Substitutions in a minibinder against a Paenibacillus IrrE-like protein

The target was the IrrE N-terminal-like domain-containing protein from Paenibacillus.

Target sequence: MKSYYQMTVLEKWTEDLYKRLSISHPSQISIEHISERLNIWVHYLDVRSKGIEATAGMYSMFIDNRLPASLQRLEFLHELCHLLRHAGSHSLMPERFTQEQEDESDRFILYAAMPYSMVSRMKLPELRENAIPYLAEAFQVPTELAMQRIDQIQRRVFQGQLLAVMGRQESQQPQSSRPVHFSRLISKLN

Starting binder sequence: SKEERKALEEIKMKRVEKEIRPSVPKLAKKFGKKYSIEEIKAYLDDLIEVAKELIEEEMEEEEEQ

Folding the sequences together gives this model.
């Protein structure tokens, strides 16, 4: 079945990562499966979760042992994004990540915890209010995160539908009307 | 109570050492072809220091509240 869903570059990267790790089912999105396949040494400690890269190329992860398992997994995914995409100069010292890096880690969590490739194969309830708890249970995530993902997926399906319509308009009728002045409008608002 | 907070901090730091330091045999099995025992021990010492810094940060944040 063809989909109008539009993946971002980060989302495609995340899906490709899971293919490389042979992760194709929700039950495989676990600290154990991912850390074993990426050679990440996990320590459960009563400290905040932290990804650590040694200069010798060894990876470790502190997972906050004070948290319930579902939250531990989300913190693991957050720190995993830093290890895989934000690593380099931040090997052994506590480091402050930029807001852009933290925003990327937040987006990564949505893709890694609830991959579209898995969600699209599910028979979700039609009503949003029923689909949210269903998705949250299937992927063992908080309902707020499942809500964010469902709304994000719906928006991106709509965006794909809109692009398909606009593509037909552009191929049938060349632009003959006055151009839209979005850049000038933005400047005025500035 | 400063004395009680220092005692608690030290208990937490010793707990971290006890959790991390016994990893040498497992890491030697997994990485022993790439890394010497000395390199693995140094890595674990560095991990322990990171964990201690996190403990210090949390204790300071709790004190400010």
């Amino acid at each position: 079945m063809k989909s109008y869903y539009q993946m971002t570059v980060l989302e495609k990267w995340t899906e490709d990562l899971y293919k490389r790790l042979s992760i194709s089912h929700p039950s495989q999105i676990s600290i154990e499966h991912i850390s074993e396949r990426l050679n990440i040494w996990v320590h459960y400690l009563d400290v905040r979760s932290k990804g650590i890269e040694a200069t010798a190329g060894m990876y470790s992860m502190f997972i906050d042992n004070r948290l319930p398992a579902s939250l531990q997994r989300l913190e693991f995914l957050h720190e995993l994004c830093h290890l895989l995409r934000h690593a380099g100069s931040h090997s052994l010292m506590p480091e402050r990540f930029t807001q852009e890096q933290e925003d990327e880690s937040d987006r990564f969590i949505l893709y890694a915890a609830m991959p579209y490739s898995m969600v699209s194969r599910m028979k979700l309830p039609e009503l949003r209010e029923n689909a949210i708890p269903y998705l949250a249970e299937a992927f063992q995530v908080p309902t707020e995160l499942a809500m964010q993902r469902i709304d994000q997926i719906q928006r991106r399906v709509f965006q794909g539908q809109l692009l398909a319509v606009m593509g037909r308009q552009e191929s049938q009728q060349p632009q003959s009307s006055r151009p839209v002045h979005f850049s000038r409008l933005i400047s005025k608002l500035n | 109570s400063k004395e009680e907070r220092k005692a608690l901090e030290e208990i937490k730091m010793k707990r971290v050492e006890k959790e991390i330091r016994p990893s040498v045999p497992k890491l030697a099995k997994k990485f022993g072809k790439k890394y010497s025992i000395e390199e693995i021990k140094a890595y674990l010492d560095d991990l322990i220091e990171v964990a201690k810094e996190l403990i210090e940060e949390e204790m300071e944040e709790e004190e400010e509240q």

Every structure and outcome described here came from computational prediction, and none was measured in a binding experiment.

1. The first substitution in the binder, D46E in helix 2, was predicted to strengthen binding. The aspartate had rested against target L92. The glutamate instead lay against target A54 and formed hydrogen bonds with target S91 and with both the backbone and side chain of T55. Since the charge was unchanged, the likely benefit was reach: an extra methylene let the carboxylate find polar partners. D46E became part of the baseline.

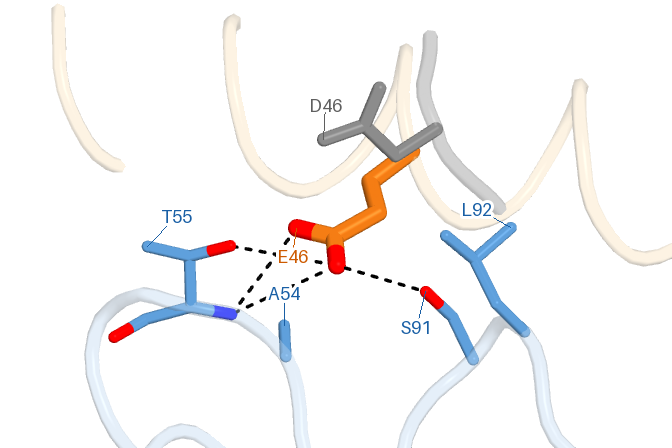
D46E, with the old side chain in gray, the new one in orange, and target residues A54, T55, S91 and L92 in blue. Each close-up shows one of several predicted models, with close polar atoms joined by dashes; the text counts only contacts that most of the models share.

2. A51F, also in helix 2, was predicted to be damaging and was dropped. Alanine had touched only target F62, whereas the phenylalanine reached L45 and V47 as well. Meanwhile, binder E19 lost its contact with target L45. The ring may have crowded a spot where a methyl group already fitted, so touching more of the hydrophobic surface did not amount to a better fit.

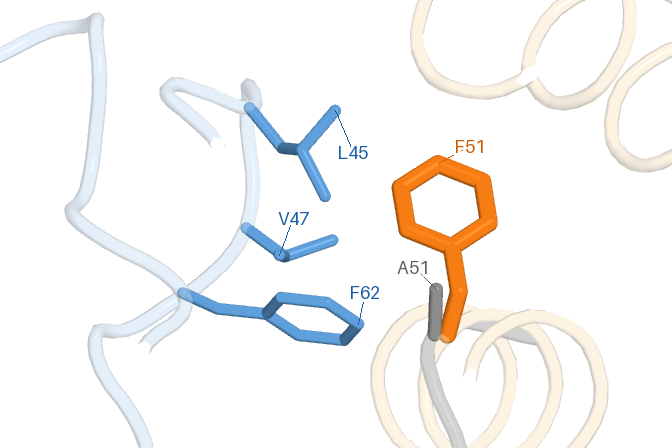
A51F beside target residues L45, V47 and F62.

3. Predicted binding was essentially unchanged by L47M. In the middle of helix 2, leucine had sat against the target's strand residues I52, S60 and F62. Methionine kept I52 and F62 and exchanged S60 for A54, while binder E46 gained packing against target T55. One hydrophobic side chain apparently stood in for another of similar size, and the baseline kept leucine.

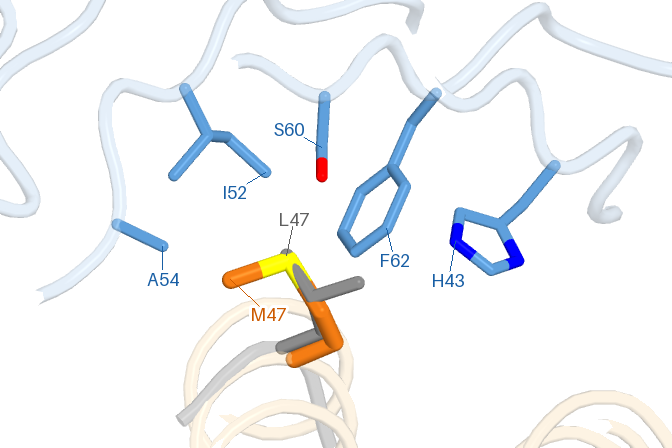
L47M among target residues H43, I52, A54, S60 and F62.

4. In helix 1, K12R was predicted to be tolerated, with no real gain. The lysine had made no lasting contact with the target. Arginine donated a hydrogen bond to the backbone of the target's own D46, but it also brought its positive charge near target R66. The bond and the repulsion may have offset each other. The substitution was not carried forward.

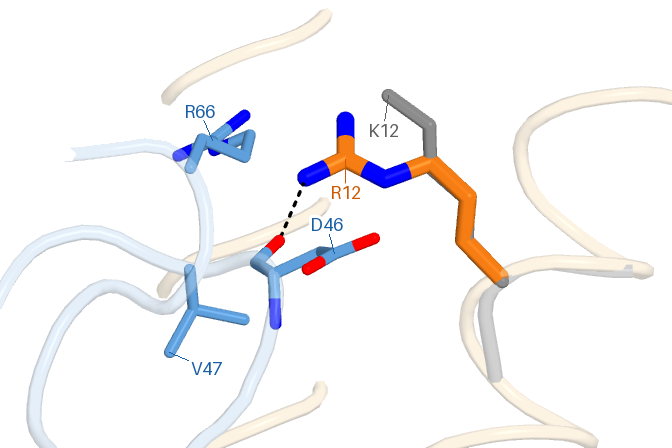
K12R with target residues D46, V47 and R66.

5. F31Y, further along helix 1, came out neutral in the prediction. In the baseline model, the phenylalanine only grazed target N39. Tyrosine, with its added hydroxyl, formed a hydrogen bond to the N39 backbone and leaned on target M58. A bond of this kind may gain little when it replaces bonds to water, which could explain the flat result. F31 stayed.

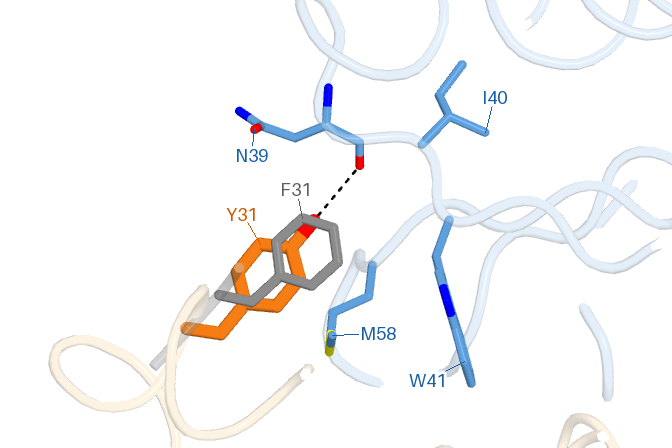
F31Y near target residues N39, I40, W41 and M58.

6. V50E in helix 2 was predicted to weaken binding. Valine had nestled against target I52, F62 and S91. Glutamate kept the I52 and F62 contacts, lost S91 and formed a salt bridge with target K50. Stripping water from a carboxylate to hold it against hydrophobic side chains probably cost more than the ion pair returned, and valine was retained.

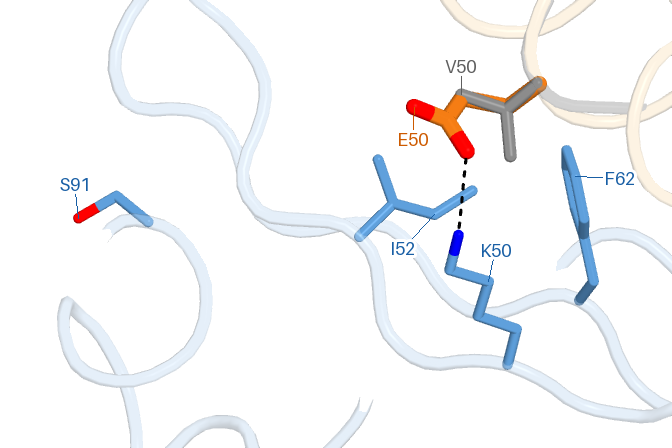
V50E and target residues K50, I52, F62 and S91.

7. S23T in helix 1 was predicted to be advantageous. Serine had only brushed target W41 and H43, while threonine packed against H43. Elsewhere, binder E46 added a packing contact with target T55. Threonine retains the hydroxyl and adds a methyl group, which plausibly filled a small gap over the target strand. The baseline now carried both D46E and S23T.

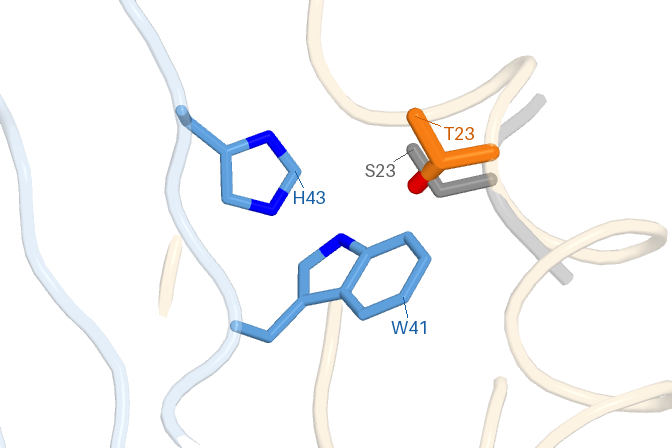
S23T next to target residues W41 and H43.

8. Weaker binding was predicted for L27P, and it was discarded. This helix 1 leucine had lain against target W41, but proline made only a glancing contact with target N39. Binder K26 and K30 also lost W41, and I20 lost target H43, while binder P25 and Y43 came into contact with W41. Proline cannot donate the backbone hydrogen bond that a helix relies on, so this wide rearrangement suggested a distorted helix as well as a missing leucine.

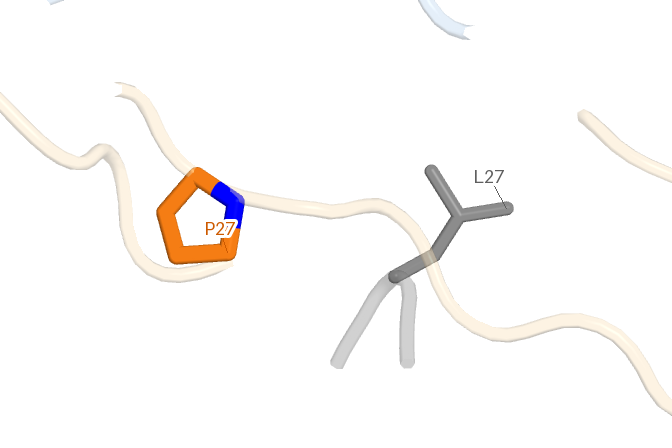
L27P, with the previous binder superimposed on the new pose.

9. The conservative substitution V50L was predicted to be damaging. In the current baseline, valine touched target K50, I52, F62 and S91. Leucine kept only I52 of these and picked up L92. In addition, binder I20 came away from target F62, and E46 lost its packing on target T55 and its hydrogen bond to that backbone. Together with step 6, this suggested that the site suited a compact side chain as well as a nonpolar one. V50 remained.

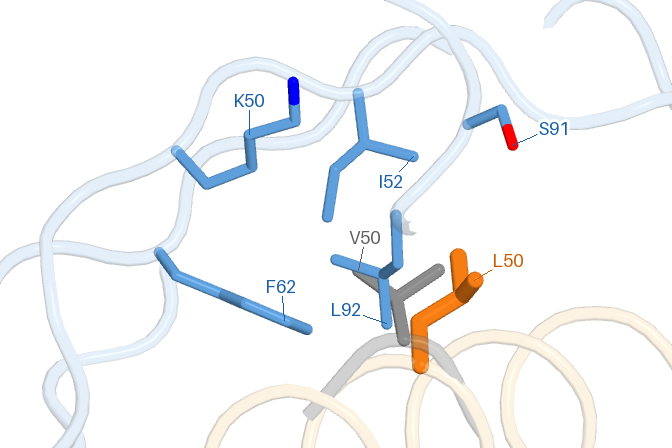
V50L with target residues K50, I52, F62, S91 and L92.

10. L54F, a turn further along helix 2, was predicted to weaken binding and was not kept. Phenylalanine preserved the leucine's contacts with target V47, R48, K50 and F62 and added P94. The losses lay elsewhere: binder I20 no longer met target F62, and E46 gave up its hydrogen bonds to target T55. The larger ring may have shifted how the whole binder sat, much as leucine seemed to in step 9.

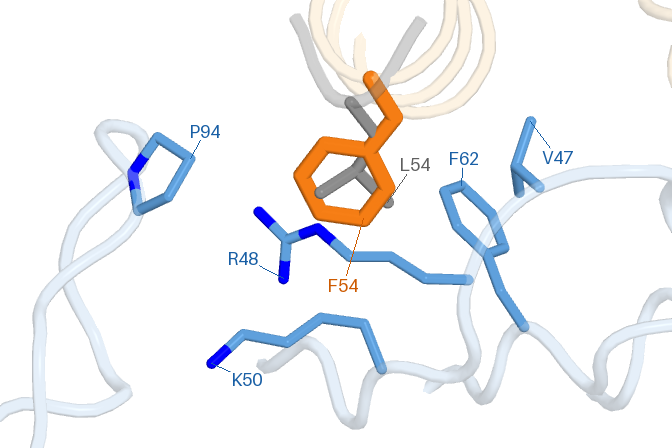
L54F among target residues V47, R48, K50, F62 and P94.

11. K14A made no appreciable difference to predicted binding. Neither lysine nor alanine at this helix 1 position engaged the target in any sustained way. Alanine is also well suited to helices, so there was probably little to disturb in either the interface or the fold. The baseline kept the lysine.

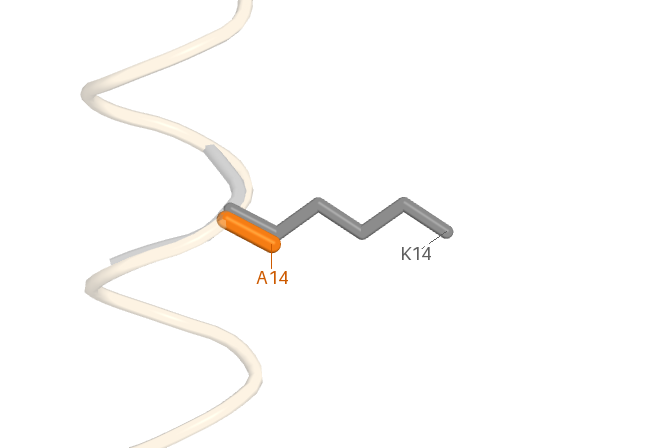
K14A, with no target residue near enough to be shown.

12. Y43E in helix 2 was predicted to be tolerated, without improving on the baseline. Tyrosine had rested on target A54 and M58 and hydrogen-bonded to S60. Glutamate kept that packing and lost the S60 bond, but contacted target A56 and bonded to its backbone. Binder Y35, in the loop, gained packing on target A56 and a hydrogen bond to the M58 backbone, and binder F31 settled against target N39. These additions may have made up for the missing ring. Y43 was retained.

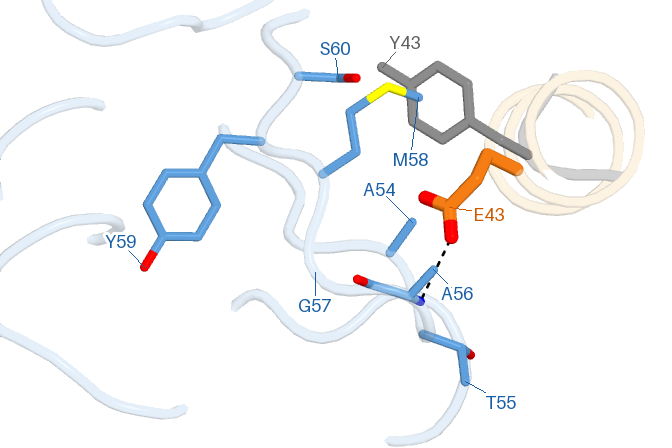
Y43E alongside the target segment from A54 to S60.

13. For E58D, late in helix 2, the prediction was weaker binding. Glutamate had both hydrogen-bonded to the backbone of target R48 and formed a salt bridge with target R66. Aspartate made only a salt bridge with R48, although binder Y35 gained a contact with target A56. As in step 1, the longer acid fared better, probably because of the partners it could reach. E58 stayed in place.

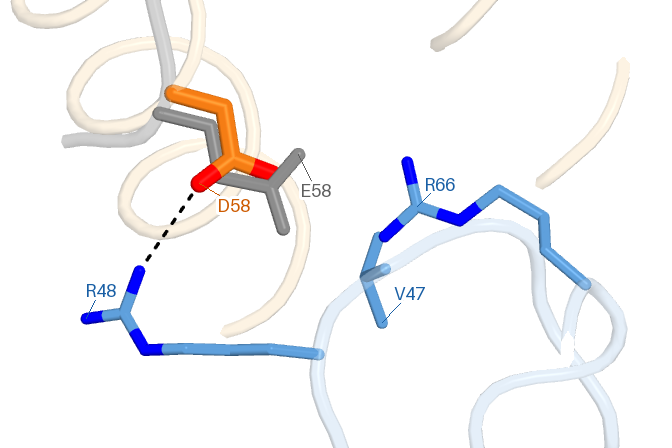
E58D facing target residues V47, R48 and R66.

14. E46Y was predicted to be damaging. The glutamate's hydrogen bonds to target T55 and S91 gave way to tyrosine packing against A54 and L92, and binder V50 lost its contact with target S91. Like the original aspartate, tyrosine touched L92 without making those bonds. Both results suggested that this helix 2 position benefited more from a well-placed polar group than from packing alone, and the baseline kept E46.

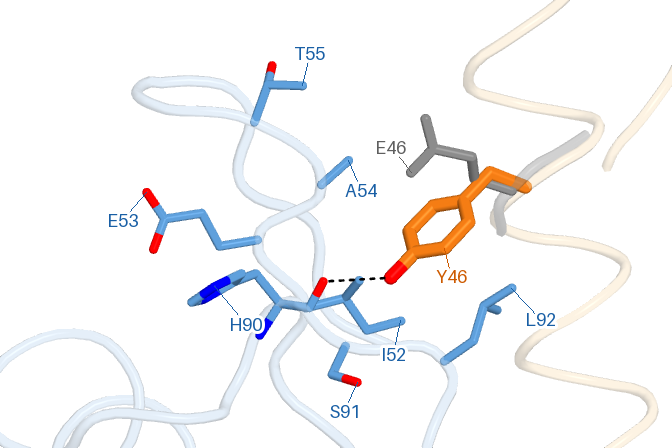
E46Y with nearby target residues, including A54, T55, S91 and L92.

15. With Y43H, predicted binding stayed about level. Histidine preserved the tyrosine's packing on target A54 and M58 and its hydrogen bond to S60, and it also touched T55 and bonded to that residue's backbone. Binder E46 lost its hydrogen bonds and packing with target T55 and gained a contact with A54, while binder Y35 came to rest on T55. The histidine seemed to take over part of the glutamate's role instead of adding to it. It was not adopted.

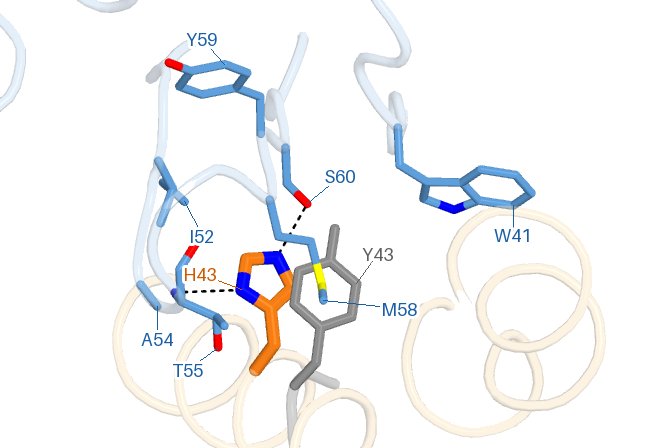
Y43H with surrounding target residues, including A54, T55, M58 and S60.

The best design overall was the baseline from step 7, carrying D46E and S23T. It was predicted to be far better than the starting binder, and its interface was modelled with confidence.

Final binder sequence: SKEERKALEEIKMKRVEKEIRPTVPKLAKKFGKKYSIEEIKAYLDELIEVAKELIEEEMEEEEEQ

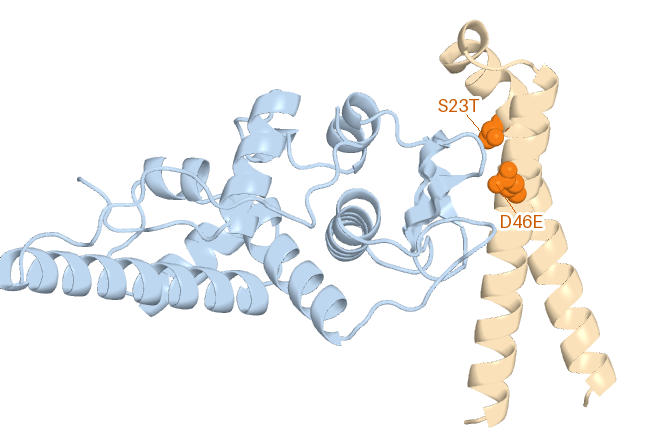
The final complex, with the target in pale blue, the binder in pale orange, and the side chains changed by D46E and S23T as orange spheres.

Against this target, the predictions favored small to medium nonpolar side chains over the surface formed by target L45, V47, I52 and F62. Binder I20, L47, V50, A51, L54 and I55 covered that patch, and methionine was an acceptable alternative at 47. Along helix 1, threonine suited position 23 against target H43, while binder K26, L27 and K30 lay against target W41 and K30 also paired with target E36.

Around this core, the models favored acids with enough reach: glutamate at binder position 46 for target T55 and S91, and at 58 for the target's R48 backbone and R66. Binder E57 added a salt bridge to R48. Near target M58, where binder F31, Y35 and Y43 gathered, there was more freedom, with tyrosine accepted at 31 and glutamate or histidine at 43. The binder changes that the predictions disfavored were extra bulk at 50, 51 or 54, a negative charge at 50, aspartate at 46 or 58, tyrosine at 46, and proline at 27 within helix 1.